# Redesigning a minibinder against a fungal RGS domain

The target was an RGS domain-containing protein from Neallimastigaceae-type anaerobic fungi, and the binder was a 76-residue miniprotein. Every structure and binding outcome described here was computed rather than measured.

Target sequence: MTSKYTFANLLNGETNGKMSLDTFMDYLKKEHAEENLEFWLEAVKYREEASKYFQCQSLWIKKSDENNRCSYQMTPLSQFSPSLPEKVEMSSEVKEKFEASLENILKNYVVPGSDKEIGVPSSIGKKLIEEVRVKKNFNPDILKQSMDVAYENMKNNSFLSYTKAMK

Starting binder sequence: SFKGLSEEDKKAAKKILKEALKVDPKDILKVFDEALEEIKENKILYYFIYNYKIRLEYSDEDQGKSILEEIIQMLQ

In silico complex, binder last:
């Protein structure tokens, strides 16, 4: 089967036709349930920007964002060619940028009581807050556990109703 | 086409990927973890396998086998 209707394909920009991240975001906003997808997209943006300073491979290609909504598509596997990059030192300016980016993500989506809280288990949220605010850990994959929570929530609660709404 | 990967390293990478094809999808990442420990002294091969592990972590388990098959084909 060559269809790309899985949630993973949708989330990584690999679908076509009527199903896209743009229409999924529109659906979620109509249902007042967009926080998991917004968090996911902010986390992808963080990961791709931070990966330049770590020896890890970029996973997403930045898409045209004329609508300023969906910025990234997972690199097609045929174009994914890991090569060992030279590690780039993080200046204090870059560290401040990443600290601000992660703090914004925490304040909007992770801190208990935040306006768009994604509902991560307490142990995951508390550890992430400590890693960011105390340990100043800027690793590109620092948000991965929280991204898994958002992923499973969307897959199990939102995606099926979205696919029915799209016919 | 993978720059920097020797023919010996391509053979080692294919062996790892083929072993992962033999297990249930939920166990693929365990095969990668075991392989990474064994190859940690080979920095180029390690980085190569590690980044495919990360790519698999961002994919559904039921897509894992098809991803592995495509990587093997790309190593030809």
């Amino acid at each position: 089967m060559t269809s790309k209707y899985t949630f993973a394909n949708l989330l990584n920009g690999e679908t076509n036709g009527k199903m896209s991240l743009d229409t999924f975001m529109d659906y979620l906003k109509k249902e007042h349930a967009e926080e998991n997808l917004e968090f996911w997209l902010e986390a992808v943006k963080y990961r791709e920007e931070a990966s330049k300073y770590f020896q890890c491979q970029s996973l997403w290609i930045k898409k045209s964002d004329e609508n300023n909504r969906c910025s990234y598509q997972m690199t097609p596997l045929s174009q994914f060619s890991p090569s060992l990059p030279e590690k780039v030192e993080m200046s204090s300016e870059v560290k401040e940028k990443f600290e601000a980016s992660l703090e914004n993500i925490l304040k909007n989506y992770v801190v208990p009581g935040s306006d768009k809280e994604i509902g991560v288990p307490s142990s995951i949220g508390k550890k992430l807050i400590e890693e960011v605010r105390v340990k100043k850990n800027f690793n590109p994959d620092i948000l991965k556990q929280s991204m898994d929570v958002a992923y499973e929530n969307m897959k199990n609660n939102s995606f099926l109703s979205y696919t029915k709404a799209m016919k | 086409s993978f720059k920097g990967l020797s023919e010996e390293d391509k053979k080692a990478a294919k062996k790892i990927l083929k072993e992962a094809l033999k297990v249930d999808p939920k166990d693929i990442l365990k095969v990668f973890d075991e392989a990474l420990e064994e190859i940690k002294e080979n920095k180029i091969l390690y980085y190569f396998i590690y980044n495919y592990k990360i790519r698999l972590e961002y994919s559904d388990e039921d897509q894992g086998k098809s991803i592995l098959e495509e990587i093997i084909q790309m190593l030809q």

The starting design presented mainly its third helix to the target. Along that helix, Y47, F48, N51, Y52 and R55 met two stretches of the target, Q55–Q57 and M74–P85, while Y58 lay among target W40, L59, W60, K144 and M147. The binder's fourth helix rested on target L77, and F2, in its N-terminal strand, touched target S81. Each trial altered the working design, meaning the best so far, and was judged against it.

## Trial 1: N51→K

Per the model, N51→K probably impaired recognition of the target severely. Binder N51, in the third helix, had hydrogen-bonded to the backbone of target Q57 and lain against P82. The variant could not be placed reliably on the target, so any explanation is an inference: lysine may have been too long for the site, or its positive charge unwelcome. The substitution was discarded.

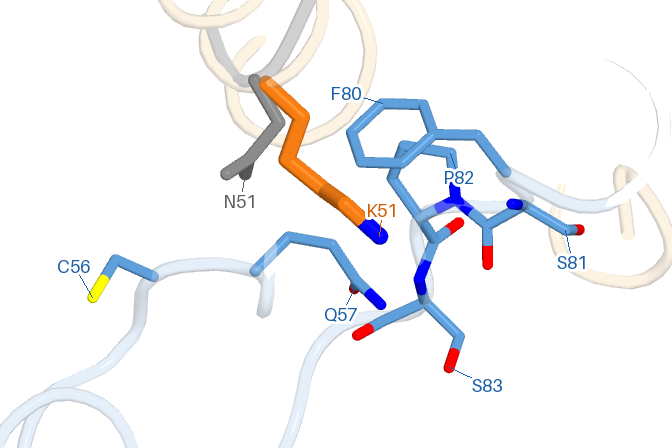
N51→K laid onto the earlier pose near target Q57 and P82, with the old side chain gray, the new one orange and target residues blue. Each close-up shows one of several predicted models, with close polar atoms joined by dashes; the text goes by what most predictions agree on, which may be fewer bonds.

## Trial 2: R55→S/E70→I

Binding was assessed for the R55→S/E70→I variant, which was predicted to bind far less strongly than the working design. Binder R55, in the third helix, had stretched along target M74, L77 and F80 to hydrogen-bond with the T75 backbone. E70, in the fourth helix, had touched target L77. No dependable binding mode emerged. Serine lacks arginine's reach, but either substitution could have been responsible, and neither was kept.

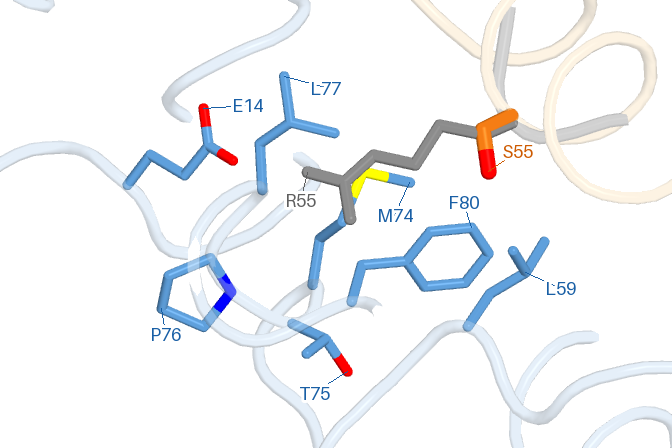
R55→S laid onto the earlier pose beside target M74, T75, L77 and F80.

## Trial 3: R55→K

Following R55→K, the binder was expected to bind about as strongly as before. Lysine reproduced the contacts with target M74, L77 and F80 and the bond to the T75 backbone. Elsewhere, binder Y58 gained contact with target M74, while the binder's own M74 left target L77 and S78. A long aliphatic stem ending in a positively charged donor seemed sufficient at position 55. With no gain, the working design kept arginine.

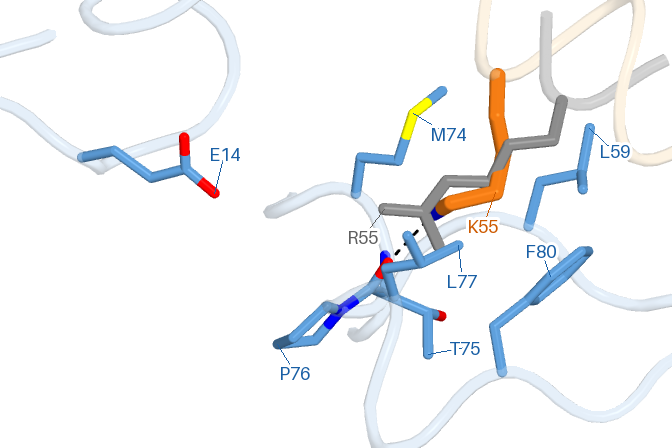
R55→K beside target M74, T75, L77 and F80.

## Trial 4: F2→K/Y52→L

All told, the F2→K/Y52→L variant was predicted to bind more strongly. In the binder's N-terminal strand, K2 lay against target S83 and L84, whereas F2 had touched S81. Binder K3 now paired its backbone with target L84, and S1 hydrogen-bonded to E86.

In the third helix, Y52 had contacted target L77, F80 and P82 and bonded to the F80 backbone. The smaller leucine touched only F80, which binder F48 now reached too. The new strand pairing may have outweighed the lost tyrosine contacts, although neither substitution could be credited alone. The pair was carried forward as the working design.

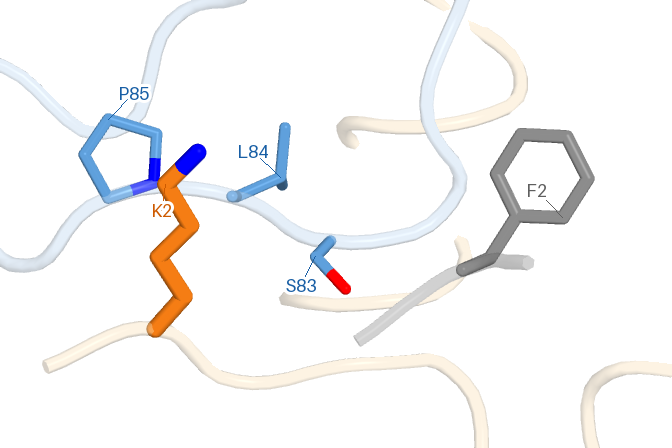
F2→K near target S83, L84 and P85, with the old binder laid onto the new pose.

## Trial 5: S59→A

Binding was evaluated for S59→A, which hurt it in the prediction. Binder S59, in the loop after the third helix, had only grazed target A8 and Y151. Alanine kept the faint contact with A8, and the distant bond from binder S1 to target E86 disappeared. These small changes did not clearly explain the decline. Serine was retained.

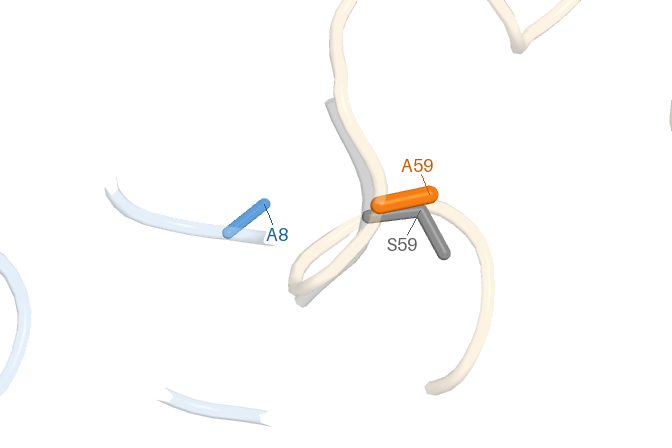
S59→A beside target A8.

## Trial 6: K2→L

According to the model, K2→L probably left recognition of the target intact. Leucine gave up lysine's contacts with target S83 and L84 and merely brushed F80 and P82. The hydrogen bonds from binder S1 to target E86 and from K3 to L84 also vanished. Neither the lysine nor those bonds therefore appeared essential, which weakened strand pairing as an explanation for trial 4. The working design kept K2.

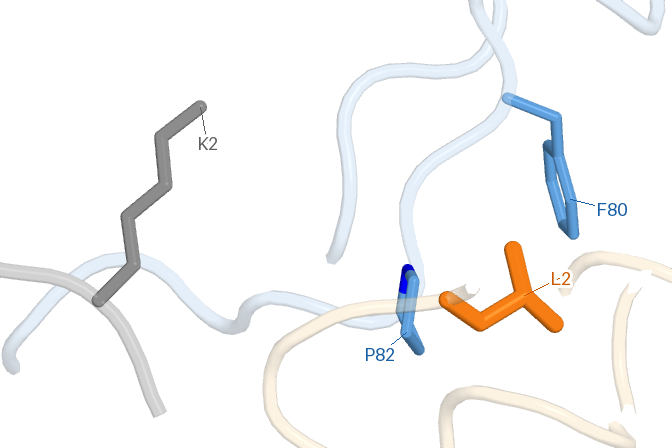
K2→L near target F80 and P82, with the old binder laid onto the new pose.

## Trial 7: G4→S/I67→L

When the G4→S/I67→L variant was assessed, its computed binding fell far below that of the working design. Binder G4, in the N-terminal strand, had skimmed target P82 and S83, while serine skimmed only P82. In the fourth helix, leucine met target L77 just as isoleucine had. Binder R55 lost a hydrogen bond to target T75, but the contacts hardly accounted for so large a drop. Glycine may have allowed a backbone shape that serine disfavors, though the two effects were not separated. Both substitutions were dropped.

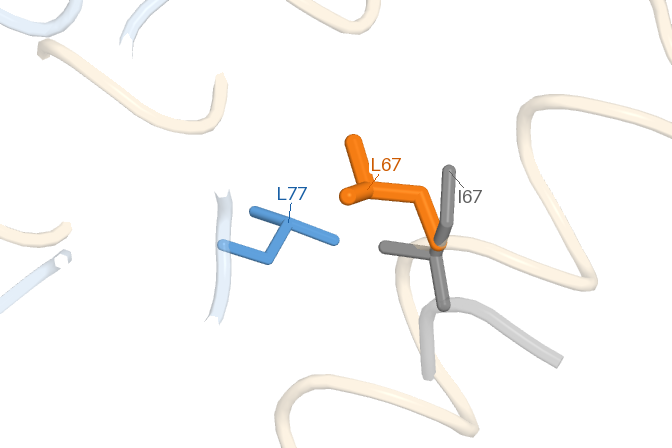
I67→L beside target L77.

## Trial 8: L52→V

After L52→V, predicted binding was about as strong as before. Valine rested on target F80 as leucine had, although binder Y50 lost a hydrogen bond to target D141. A modest hydrophobic side chain was apparently enough to meet the phenyl ring. Leucine stayed in the working design.

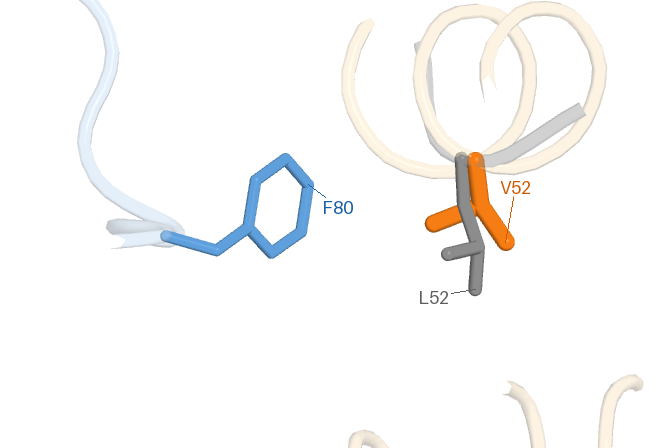
L52→V beside target F80.

## Trial 9: Y47→F/R55→I

Overall, the Y47→F/R55→I variant was predicted to bind far more weakly. Binder Y47 had leaned on target L84, and R55 had contacted target M74 and L77 while bonding to both the backbone and side chain of T75. The model found no trustworthy placement for the variant. Isoleucine is short, branched and unable to make those bonds, a plausible cause given that lysine had been tolerated. The loss of the tyrosine hydroxyl might also have contributed. Neither substitution was adopted.

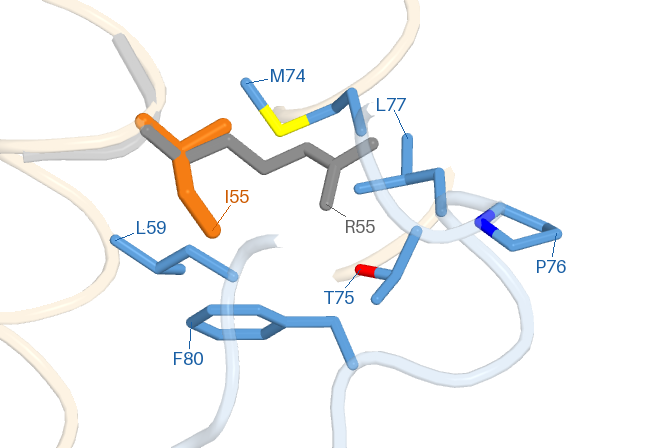
R55→I laid onto the earlier pose beside target M74, T75 and L77.

## Trial 10: N51→D

Binding was evaluated for N51→D, which was predicted to help it greatly. In the working design, binder N51 had hydrogen-bonded to target R47 and touched Q57 and F80. Aspartate formed a salt bridge with R47, nestled against C56 and Q57, and bonded to the Q57 backbone.

Aspartate is nearly the same size as asparagine, so it probably added electrostatic attraction without crowding the site. The gain came despite the nearby negative charge of target D141 and the loss of hydrogen bonds from binder Y50 to D141 and from R55 to T75. This variant became the working design.

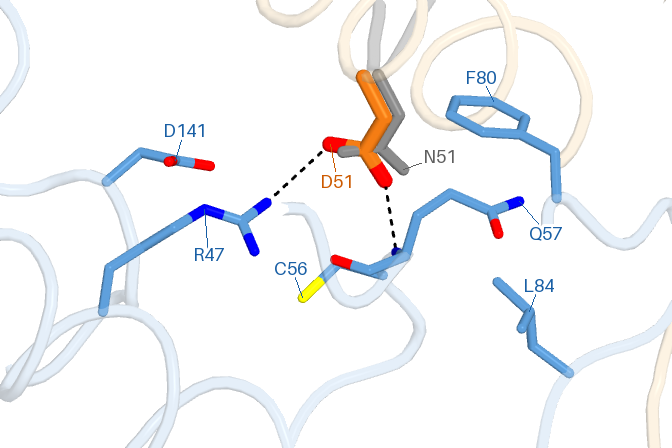
N51→D among target R47, C56, Q57 and D141.

## Trial 11: D51→Q

Per the model, D51→Q probably impaired recognition of the target sharply. Glutamine still touched target Q57 but lost the R47 salt bridge, the backbone hydrogen bond and the contact with C56. Binder S1 also lost its backbone pairing with target E86, and F48 left S81. Together with the asparagine and lysine results, this suggested that position 51 favored a short side chain, preferably an acidic one. Aspartate was retained.

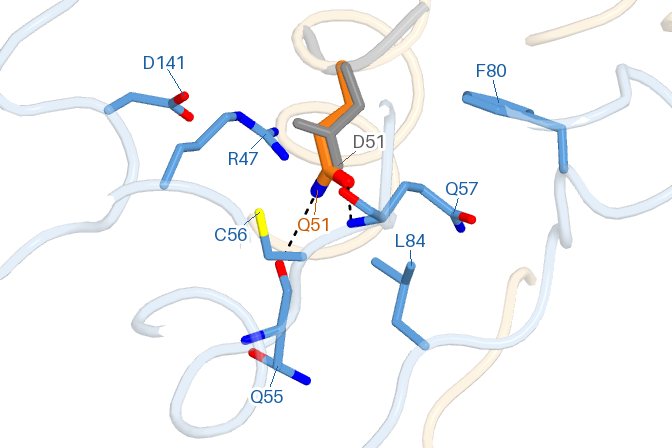
D51→Q among target R47, C56 and Q57.

## Trial 12: M74→W

On assessment, the M74→W variant was expected to bind less strongly than the working design. Binder M74, in the fourth helix, had lain across target F80 and P82. Tryptophan kept those contacts and added S81, while binder D51 gained contact with F80. The added contacts did not explain the decline, but a rigid indole may have fitted this surface less comfortably than flexible methionine. The substitution was set aside.

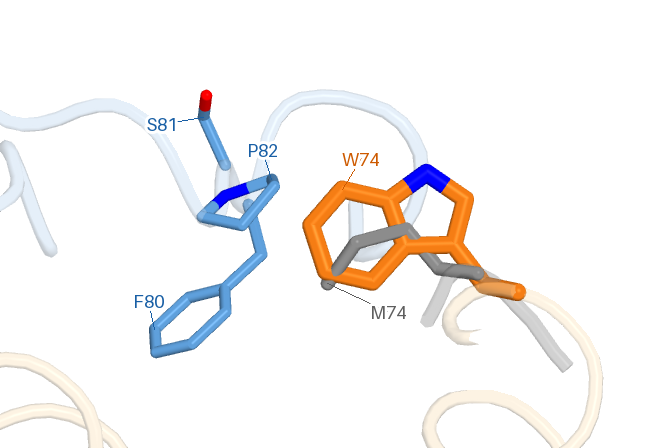
Binder M74→W beside target F80, S81 and P82.

## Trial 13: I44→T

Following I44→T, the modelled binding was essentially unchanged. Binder I44, in the third helix, had only brushed target Q55, and threonine made similarly light contact with Q55 and L84. Binder R55 regained a hydrogen bond to target T75, while S1 lost one to E86. This peripheral position seemed to accept either a polar or a nonpolar branched side chain. The working design kept isoleucine.

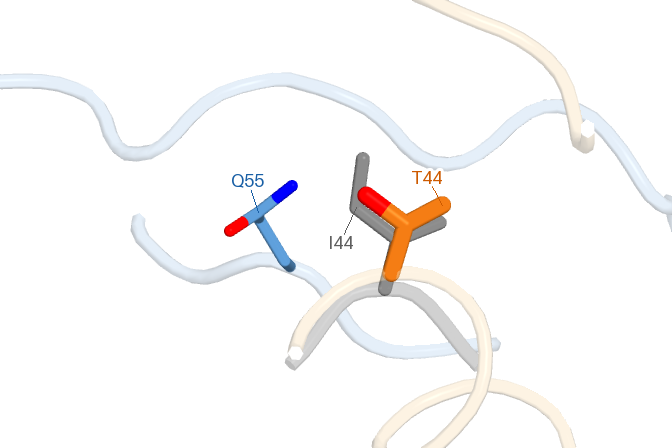
I44→T beside target Q55.

## Trial 14: Y58→A

All told, the Y58→A variant was computed to bind far more weakly. Binder Y58 had sat among target W40, W60, K144 and Y151, hydrogen-bonding to D148 and, through its backbone, to N12. Alanine managed only contact with target M74 and a backbone bond to N9.

The binder shifted, bringing Y47 to target K144 and Y50 to D148 and E152, while its N-terminal strand lost its hold on target L84 and E86. Tyrosine had probably anchored the complex by filling an aromatic pocket and bonding at its polar rim. It was retained.

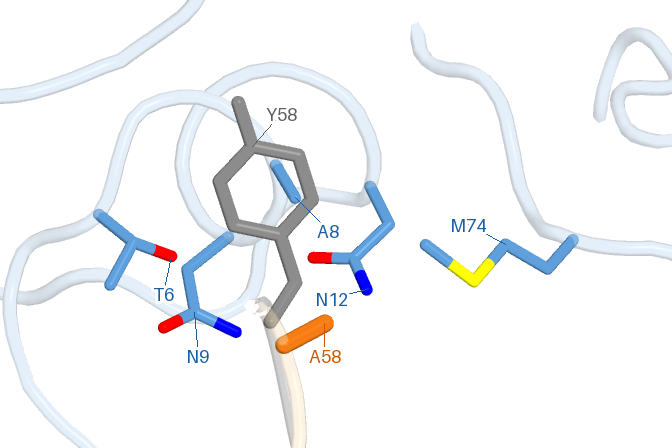
Y58→A near target N9, N12 and M74, with the old binder laid onto the new pose.

## Trial 15: K10→Y/S59→I

Binding was evaluated for K10→Y/S59→I, which was predicted to hurt it badly. In the binder's first helix, tyrosine touched target P82 as lysine had. In the loop, I59 grazed target A8 and Y151, whereas serine had grazed A8 and M74. Binder D60 gained a hydrogen bond to target T6, and D51 lost its packing against Q57. These changes did not readily explain the size of the loss. As in trial 5, the loop may have preferred serine, but K10→Y could equally have been responsible. Neither was kept.

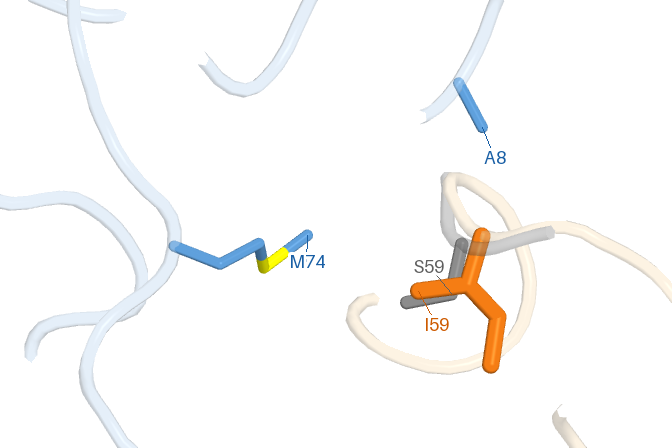
S59→I near target A8 and M74.

## The final design

The best design overall was that of trial 10, carrying F2→K/N51→D/Y52→L. It was predicted to bind far more strongly than the starting design, with a confidently modelled interface.

Final binder sequence: SKKGLSEEDKKAAKKILKEALKVDPKDILKVFDEALEEIKENKILYYFIYDLKIRLEYSDEDQGKSILEEIIQMLQ

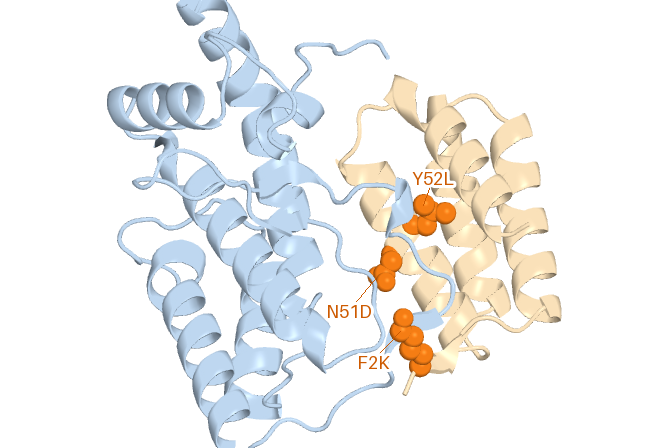
The whole final complex, with the target pale blue, the binder pale orange and the side chains that differ from the start as orange spheres.

## What this target wants from a binder

The predictions favored an interface carried by the binder's third helix. Position 51 was best served by a short acid, aspartate, that could pair with target R47 and bond to the Q57 backbone. Position 58 called for tyrosine's ring among target W40, W60 and Y151, with its hydroxyl reaching D148. Position 55 suited arginine or lysine, long enough to cross target M74 and L77 and bond to T75.

Around these positions, leucine or valine at 52 sufficed against target F80, with binder F48, I67, I71 and M74 adding hydrophobic contact along target L77–P82. The N-terminal strand paired with target L84 and E86, though it seemed a secondary support, and positions 2 and 44 tolerated the alternatives tried in trials 6 and 13.

The predictions disfavored lysine or glutamine at binder position 51, alanine at 58 or 59, and tryptophan at 74. Shortening residue 55 and replacing G4 or K10 also looked risky, although each was tested only alongside another substitution.